# Nanobody substitutions at the surface of TadG

The target is the Flp pilus assembly protein TadG from the Terrabacteria group, and the sequence used may represent a single domain.

Target sequence: MATFIVSSDSFSGHVFASQVGVKAEDLRARTDGDGANKLTDGKAQWRTGLSGLILDEQGNVIREDQGITVAILSKVDILRNVDYKLVGTIRVTPYVTNNNRQGLSIIADSVVPVKGNEQK

Starting nanobody (118 residues): QVQLVESGGGLVQAGGSLRLSCAASGSNSRFFIMGWYRQAPGKQRDFLAVIYLDFIDLYADSVKGRFTISRDNAKNTAYLQMNSLKVEDTAVYYCAAISESNSDKIYWGQGTQVTVSS

Computed backbone of the complex, before any changes:
């Protein structure tokens, strides 16, 4: 499946968040049908569990993009209910699930918290 | 064989609007994703927007709120509505697509020039 390459500032109006969170040590790699790790530039693709969210100017969720999945090439902690943005080279690939659901696979080099949403 | 043909480029004053079209020809395959990129002289090709079928649209920060991507699946055509154009939007605009029938290939259009004058 061919992949579109986009810049890190390409997701205007999206933030990425998880209601659960996951520690970097607990991130799971994406695997192919044989159980081997899928690689991008020789690096494993770590599943983040982040959802794509559209926010208004007050920070309220207007919409969730149900078909977006996000993986990263460099492990970081994903904090619960922290808004993230994608950094690095961003790879966007269409996919179809075995249930014929359609979506976008996003692979970023990493993610960072959106300024002003950090918790102390 | 698939060809993507952009149209709708031209000269426009700053603050104006243009609508670009990208028509796919040579195959009736459905396209998973259609997108728009641009390239100014001496610069890398920049991502602008993608639309996955008609469910998911993503935009670069530089064009959010000003540009809107859409598609007509019956015509295998994507559109880019460009409002509030700025001189820095001057570039060659390229359509790109991935078909369901040949999903290992990105098809590219030849480009259409957009020039924004102050």
């Amino acid at each position: 499946m061919a992949t579109f390459i986009v810049s890190s500032d390409s997701f205007s109006g999206h933030v990425f968040a998880s209601q659960v969170g996951v520690k970097a040590e607990d991130l799971r790699a994406r695997t192919d049908g044989d159980g081997a790790n899928k690689l991008t530039d020789g690096k494993a693709q770590w599943r983040t569990g982040l959802s794509g969210l559209i926010l208004d100017e007050q920070g309220n969720v207007i919409r969730e993009d149900q078909g977006i999945t996000v993986a990263i090439l460099s492990k970081v902690d994903i904090l619960r209910n922290v808004d993230y943005k994608l950094v690095g080279t961003i790879r966007v690939t269409p996919y179809v699930t075995n249930n014929n659901r359609q979506g976008l696979s996003i692979i970023a080099d990493s993610v960072v918290p959106v300024k002003g949403n950090e918790q102390k | 064989q698939v060809q993507l043909v952009e149209s709708g480029g031209g000269l426009v004053q700053a603050g104006g609007s243009l609508r670009l079209s990208c028509a796919a020809s040579g195959s009736n395959s459905r396209f998973f994703i259609m997108g728009w990129y641009r390239q100014a002289p001496g610069k890398q090709r920049d991502f602008l927007a993608v639309i996955y079928l008609d469910f998911i649209d993503l935009y670069a920060d530089s064009v959010k709120g000003r540009f809107t991507i859409s598609r007509d699946n019956a015509k295998n055509t994507a559109y880019l509505q460009m409002n509030s154009l700025k001189v820095e939007d001057t570039a060659v605009y390229y359509c790109a697509a991935i078909s369901e029938s040949n999903s290992d290939k990105i098809y590219w259009g030849q480009g259409t020039q957009v020039t924004v004058s102050s």

The site combines strand residues, including the target's F4, V6, P94 and L104, with loops that carry its M1, D9, F11 and D65. Numbering runs sequentially along each chain and follows no antibody scheme. All structures and outcomes here are computed, not measured, and real binding may differ. Each variant is made from, and compared with, the best design so far, called the incumbent.

## 1. D54N and I56F

With D54N and I56F in CDR2, predicted affinity is higher. The binder's I56 lies against target I68 and L104, and the larger F56 keeps both while reaching D65. Position 54 has no stable contact in either form, and binder I106 slips off target A2. The longer reach of the ring may help, although removing a charge at 54 could also contribute. This variant becomes the incumbent.

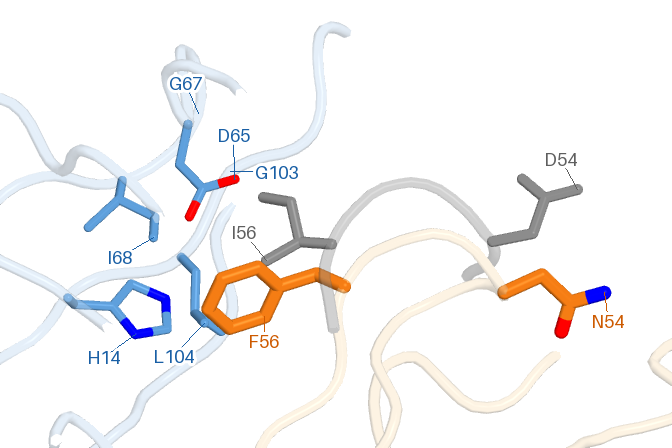
I56F and D54N near target D65, I68 and L104, with old side chains gray, new ones orange and target residues blue. Each close-up shows one of several predicted models, with close polar atoms joined by dashes; the text counts only contacts that most of the models share.

## 2. F32L, Y52H and I98F

Combining F32L, Y52H and I98F, one in each CDR, is expected to reduce affinity greatly. All three original side chains meet target P94. F32 also covers target M1 and V96, Y52 the stretch from Q102 to L104, and I98 A2 and F4. The variant cannot be placed reliably, perhaps because this largely hydrophobic cluster is reshaped from several sides at once.

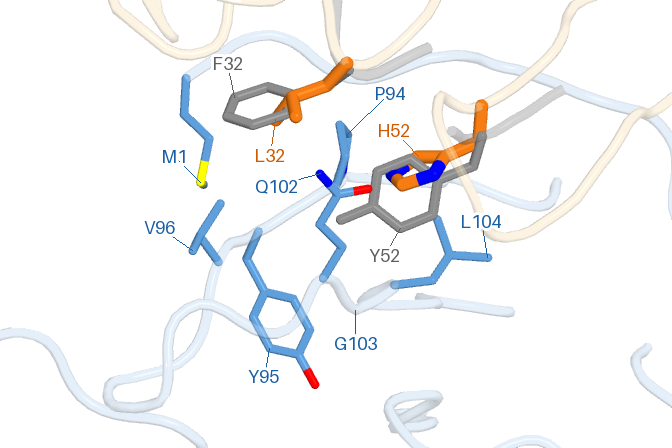
Y52H and F32L with target M1, P94, V96 and Q102 to L104.

## 3. R30S and L58H

Computed binding goes down sharply with R30S in CDR1 and L58H in CDR2. R30 only grazes target Q102, whereas L58 rests against target F11. Exchanging that nonpolar contact for a polar ring is the more obvious suspect, but the substitutions are not separated and the binding mode is uncertain.

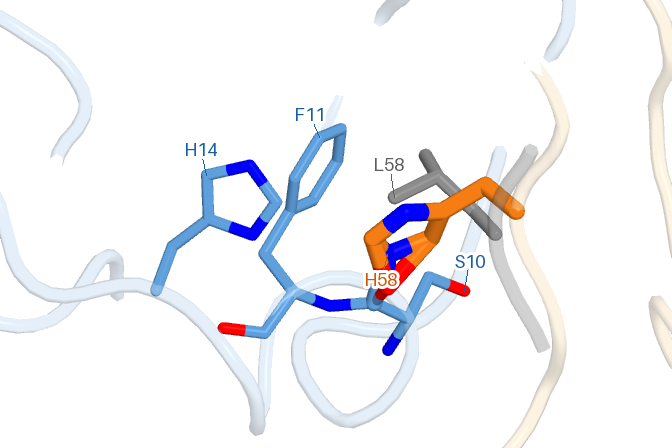
L58H beside target S10, F11 and H14.

## 4. Y59D

Y59D, at the end of CDR2, gives lower predicted affinity and no dependable model of the complex. The tyrosine merely brushes target D9 and S10, so its contacts explain little. It may instead support the nanobody's own structure.

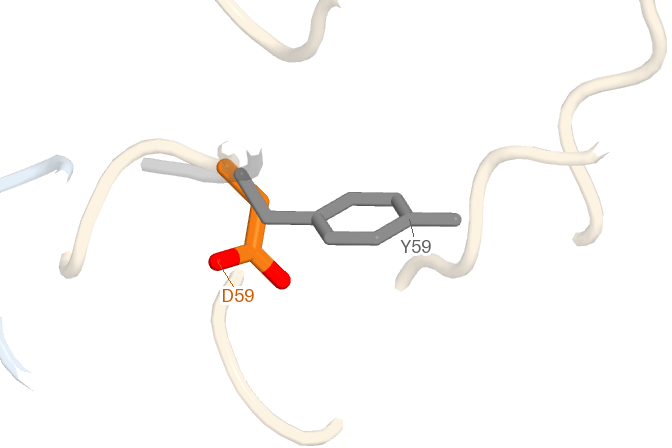
Y59D, with no target residue close enough to be drawn.

## 5. F32S and A97W

The pair F32S in CDR1 and A97W in CDR3 is predicted to be severely damaging, and leaves the pose unresolved. Serine cannot supply the surface that F32 offers to target M1, P94 and V96. Tryptophan adds great bulk where A97 just skims target F4. Either could account for the loss.

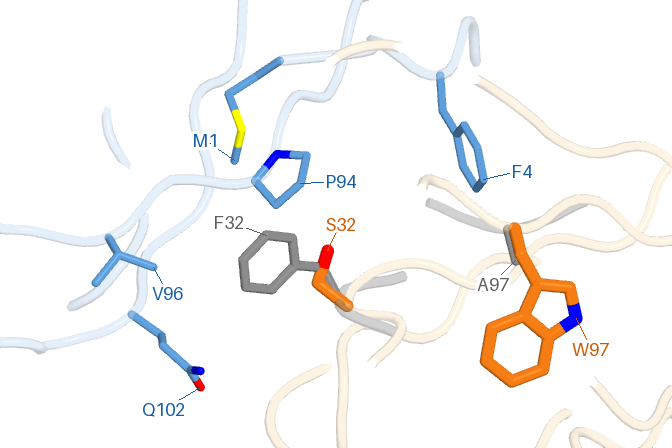
F32S and A97W laid onto the earlier design's pose, near target M1, F4, P94 and V96.

## 6. A96P

Predicted binding is essentially unchanged by A96P at the base of CDR3. Alanine and proline both touch target F4, suggesting that either small nonpolar residue serves. The incumbent keeps A96.

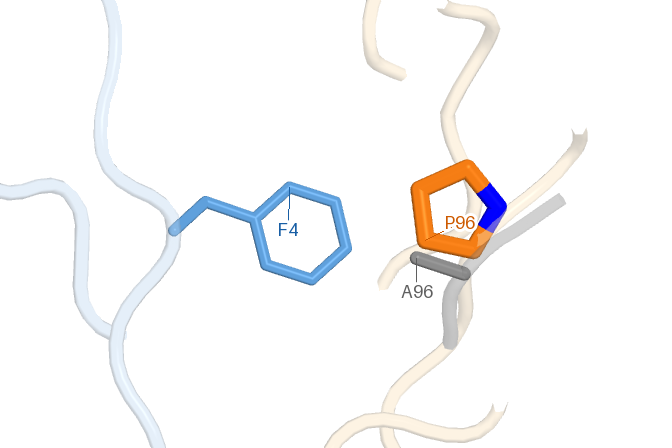
A96P next to target F4.

## 7. Y59W, I98V and D104H

Together, Y59W in CDR2 and I98V and D104H in CDR3 are expected to reduce affinity. Valine shortens a side chain that spans target A2, F4 and P94, histidine replaces a hydrogen-bond partner of the target's M1 backbone, and tryptophan enlarges a peripheral residue. No trustworthy pose emerges to show which matters.

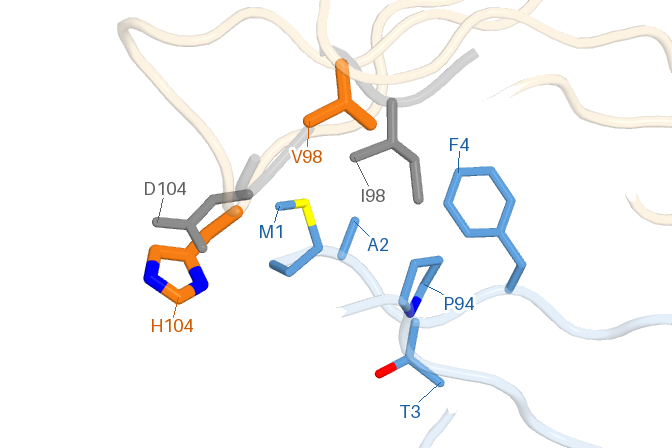
I98V and D104H with target M1 to F4 and P94.

## 8. S103G

S103G in CDR3 is predicted to be tolerated, with no clear gain. Contact with target M1 disappears, but the hydrogen bond to target A2 survives because it joins the two backbones. Among small adjustments elsewhere, binder F32 and E100 engage target Q102 as Y52 releases it. The serine side chain appears dispensable, though the substitution is not carried forward.

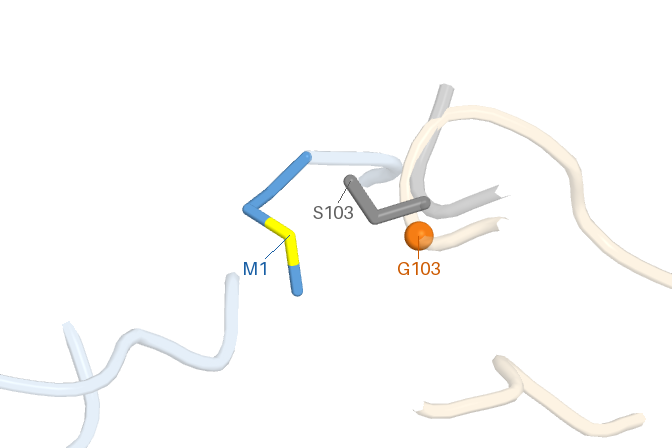
S103G beside target M1.

## 9. A97I and S103G

When A97I accompanies S103G, predicted affinity is much lower and the complex is poorly defined. Since S103G alone is neutral, A97I is the likely cause. The binder's A97 has only marginal contact with target F4, and a bulkier residue may disturb the base of CDR3, which would also fit the result with A97W.

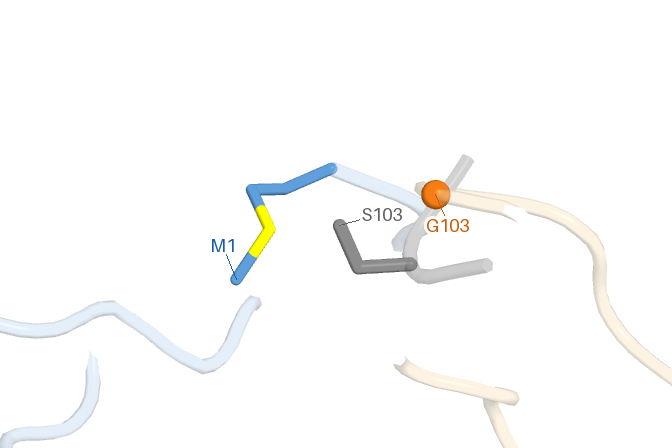
S103G laid onto the earlier design's pose, near target M1.

## 10. I106W

Computed binding goes down steeply with I106W in CDR3. Isoleucine sits against target F4, close to binder A96 and I98, which share that ring. With no reliable pose the cause is uncertain, but an indole may simply be too large for this space.

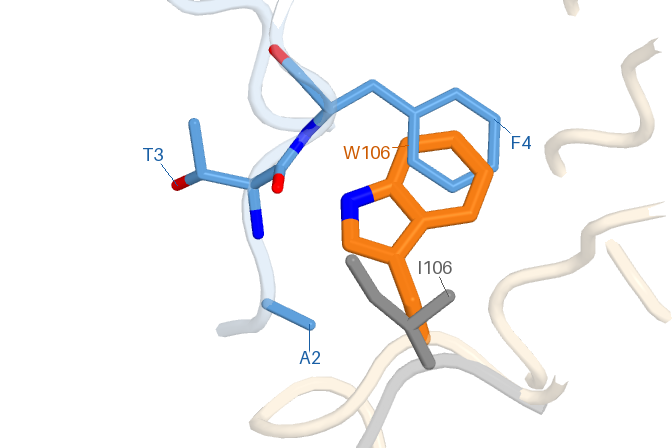
I106W laid onto the earlier design's pose, with target A2, T3 and F4.

## 11. I33V

I33V in CDR1 leaves predicted binding about the same. Valine retains the isoleucine's contacts with target F4 and P94, and binder F55 picks up target L104. The full length of isoleucine seems unnecessary here. The incumbent stays as it is.

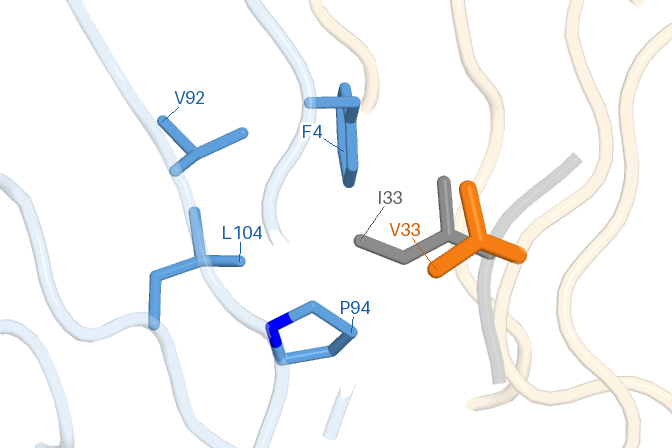
I33V among target F4, V92, P94 and L104.

## 12. Y52L, L58V and I106Y

With Y52L and L58V in CDR2 and I106Y in CDR3, predicted binding is greatly reduced and no pose is convincing. The binder loses an aromatic ring by target P94 and L104, shortens its contact with F11, and brings a larger group toward F4. The last change resembles I106W, but any of the three could contribute.

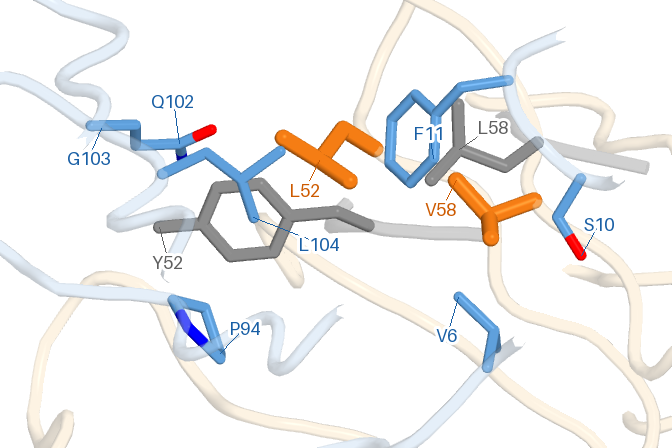
Y52L and L58V with target F11, P94 and Q102 to L104.

## 13. F56M, D104P and I106D

F56M in CDR2, with D104P and I106D in CDR3, is predicted to be damaging. Methionine replaces the ring lying on target D65, I68 and L104. Proline removes the side chain that bonds to the target's M1 backbone, and aspartate puts a charge beside the hydrophobic target F4. That charge looks unfavorable, though the pose is too uncertain to assign a cause.

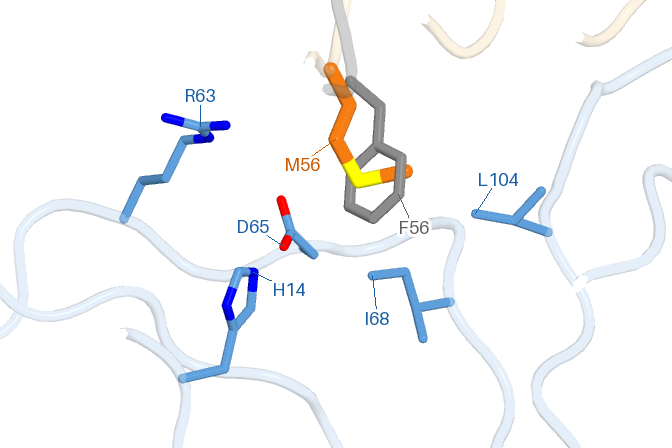
F56M laid onto the earlier design's pose, near target D65, I68 and L104.

## 14. L53K

Predicted affinity is effectively unchanged by L53K in CDR2. Leucine leans on target Q102, while lysine scarcely reaches it. Binder Y52 also leaves Q102, and binder E100 forms a hydrogen bond to it. This edge position seems to contribute little, and L53 is retained.

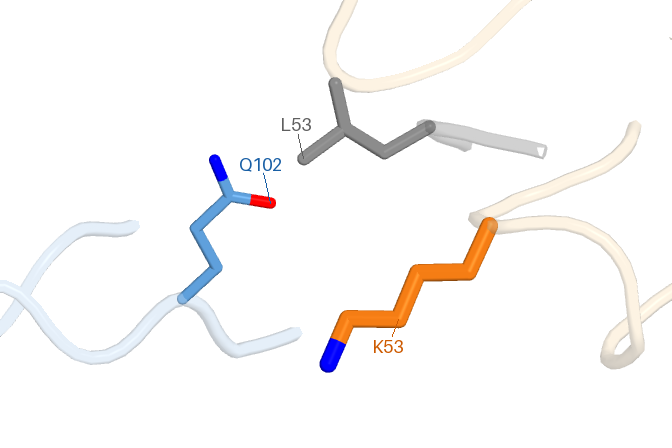
L53K beside target Q102.

## 15. I33A, Y52F and S103L

With I33A, Y52F and S103L, spread over the three CDRs, predicted affinity is much higher. The nanobody settles into a shifted pose. A33 gives up the contacts of I33 with target F4 and P94. F52, lacking a hydroxyl, loses the hydrogen bond to the target's G103 backbone and now lies against F4 and L104. L103 trades the serine's contacts with target M1 and A2 for P94, Y95, V96 and Q102.

Binder F32 moves from target M1 and V96 toward Q102 and L104, and the framework's Y37 loses a hydrogen bond to the target's I5 backbone. Plausibly, the smaller residue at 33 lets F52 reach target F4 while leucine covers more nonpolar surface, but no substitution can be credited alone. All three pass into the new incumbent.

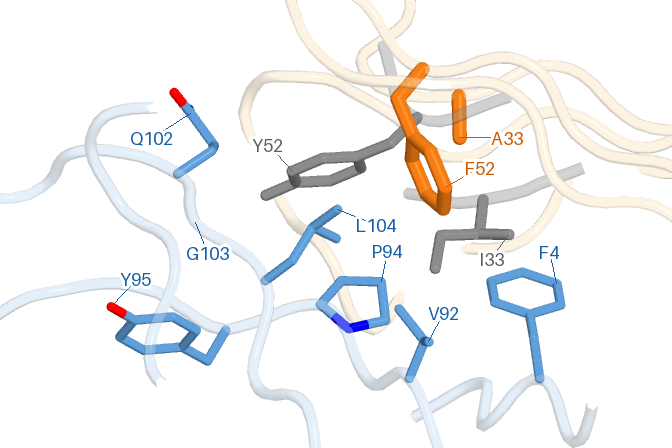
Y52F and I33A with target F4, P94 and L104.

## 16. F56T

F56T is expected to enhance affinity. In the shifted pose, F56 contacts target F11, H14, I68 and L104. Threonine keeps only H14 from that set and adds a hydrogen bond to target D65. Binder N54 now bonds to target Q102, and Y37 regains the target's I5 backbone, while binder D61 loses a bond to target S7.

Both F56 in variant 1 and T56 here reach target D65, so engaging it may matter more than side-chain size. This variant takes over as the incumbent.

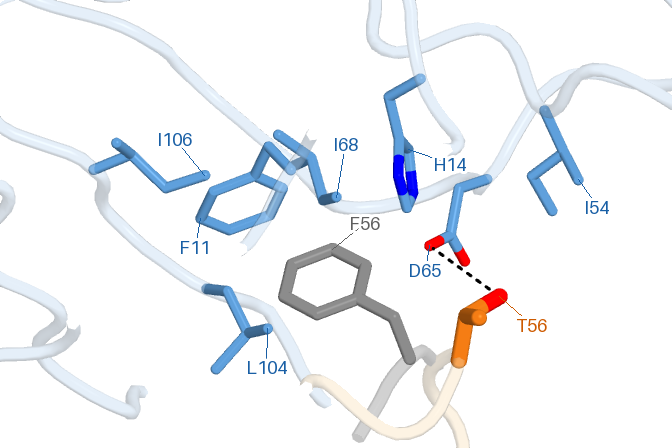
F56T with target F11, H14, D65, I68 and L104.

## 17. F55G and T56L

Computed binding goes down with F55G and T56L in CDR2. F55 spans target G67, I68 and Q102 to L104, and glycine holds none of these. L56 meets target F11 but cannot make the threonine's hydrogen bond to D65. The pose shifts, binder N54 switches from target Q102 to D65, and Y37 again loses the target's I5. The new contacts apparently do not repay the loss of the ring and hydroxyl.

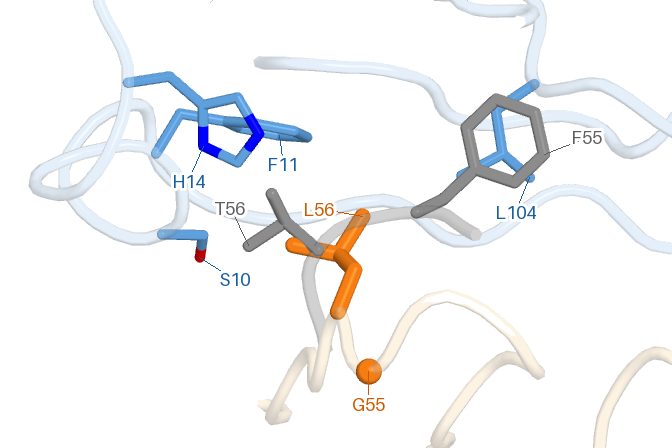
F55G and T56L near target F11, H14 and L104, with the old binder laid onto the new pose.

## 18. F55M and L103Y

Predicted binding is reduced by F55M in CDR2 with L103Y in CDR3. M55 keeps target G103 and L104 and adds Q66, but loses G67, I68 and Q102. Y103 preserves the incumbent's contacts with target M1 and V96 and its backbone bond to A2, yet misses P94 and Y95. Binder N54 also releases target Q102. Both replacements seem to fit less closely, and their effects cannot be separated.

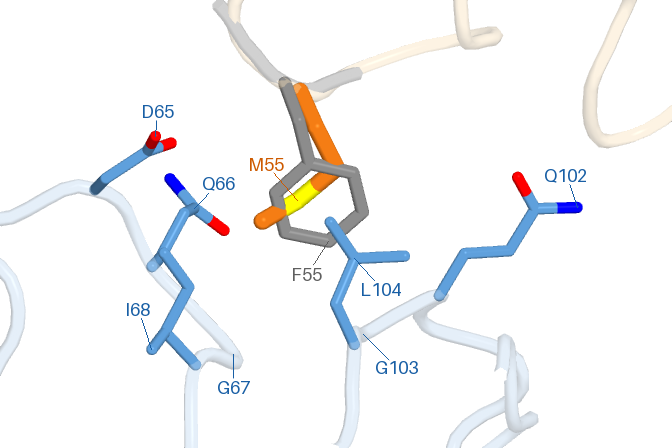
F55M with target Q66, G67, I68 and Q102 to L104.

## 19. D104Y and I106L

D104Y and I106L in CDR3 are predicted to be tolerated, without improvement. Y104 rests against target M1 in place of the aspartate's hydrogen bond to its backbone. L106 keeps target F4 but loses A2, and binder F52 gains target V92. These exchanges appear to balance, and neither substitution is adopted.

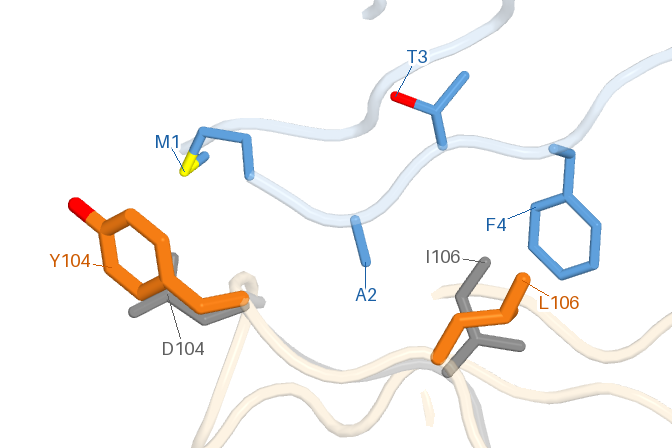
I106L and D104Y along target M1 to F4.

## The resulting design and what the predictions favor

The best design is variant 16, which differs from the start by I33A, Y52F, D54N, I56T and S103L. Its predicted affinity is much higher, and its interface is modelled with confidence.

Final sequence: QVQLVESGGGLVQAGGSLRLSCAASGSNSRFFAMGWYRQAPGKQRDFLAVIFLNFTDLYADSVKGRFTISRDNAKNTAYLQMNSLKVEDTAVYYCAAISESNLDKIYWGQGTQVTVSS

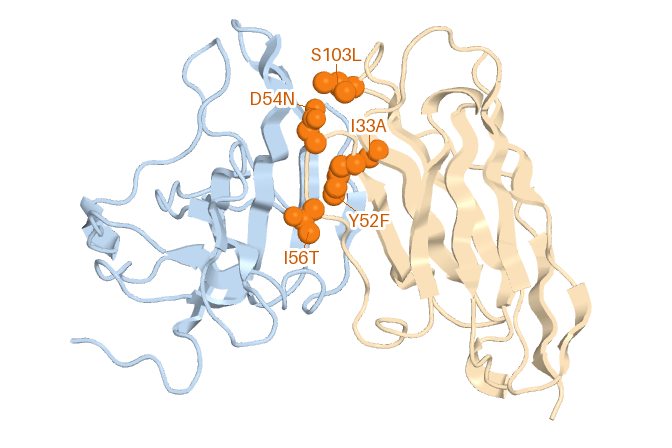
The whole final complex, with the target pale blue, the binder pale orange and side chains that differ from the start as orange spheres.

The predictions favor a hydrophobic center over target F4, P94 and L104. Binder V50, F52, I98 and I106 surround F4, while F32 and L103 join I98 at P94. F55 covers target I68 and L104, and L58 meets F11. The preferred combination is aromatic at binder positions 32, 52 and 55, medium-sized and aliphatic at 58, 98, 103 and 106, and small at 33, although most of this evidence comes from grouped substitutions.

Around that center, the models favor polar partners. The clearest is a small hydroxyl side chain at binder 56 for target D65. Binder N54 and E100 also bond to target Q102, and Y37 to the target's I5 backbone. Binder positions 53, 96 and 104 allow some variation.

The predictions argue against bulk at binder 97, a large ring or probably a charge at 106, aspartate in place of Y59, and probably the removal of the ring at 32 or 55.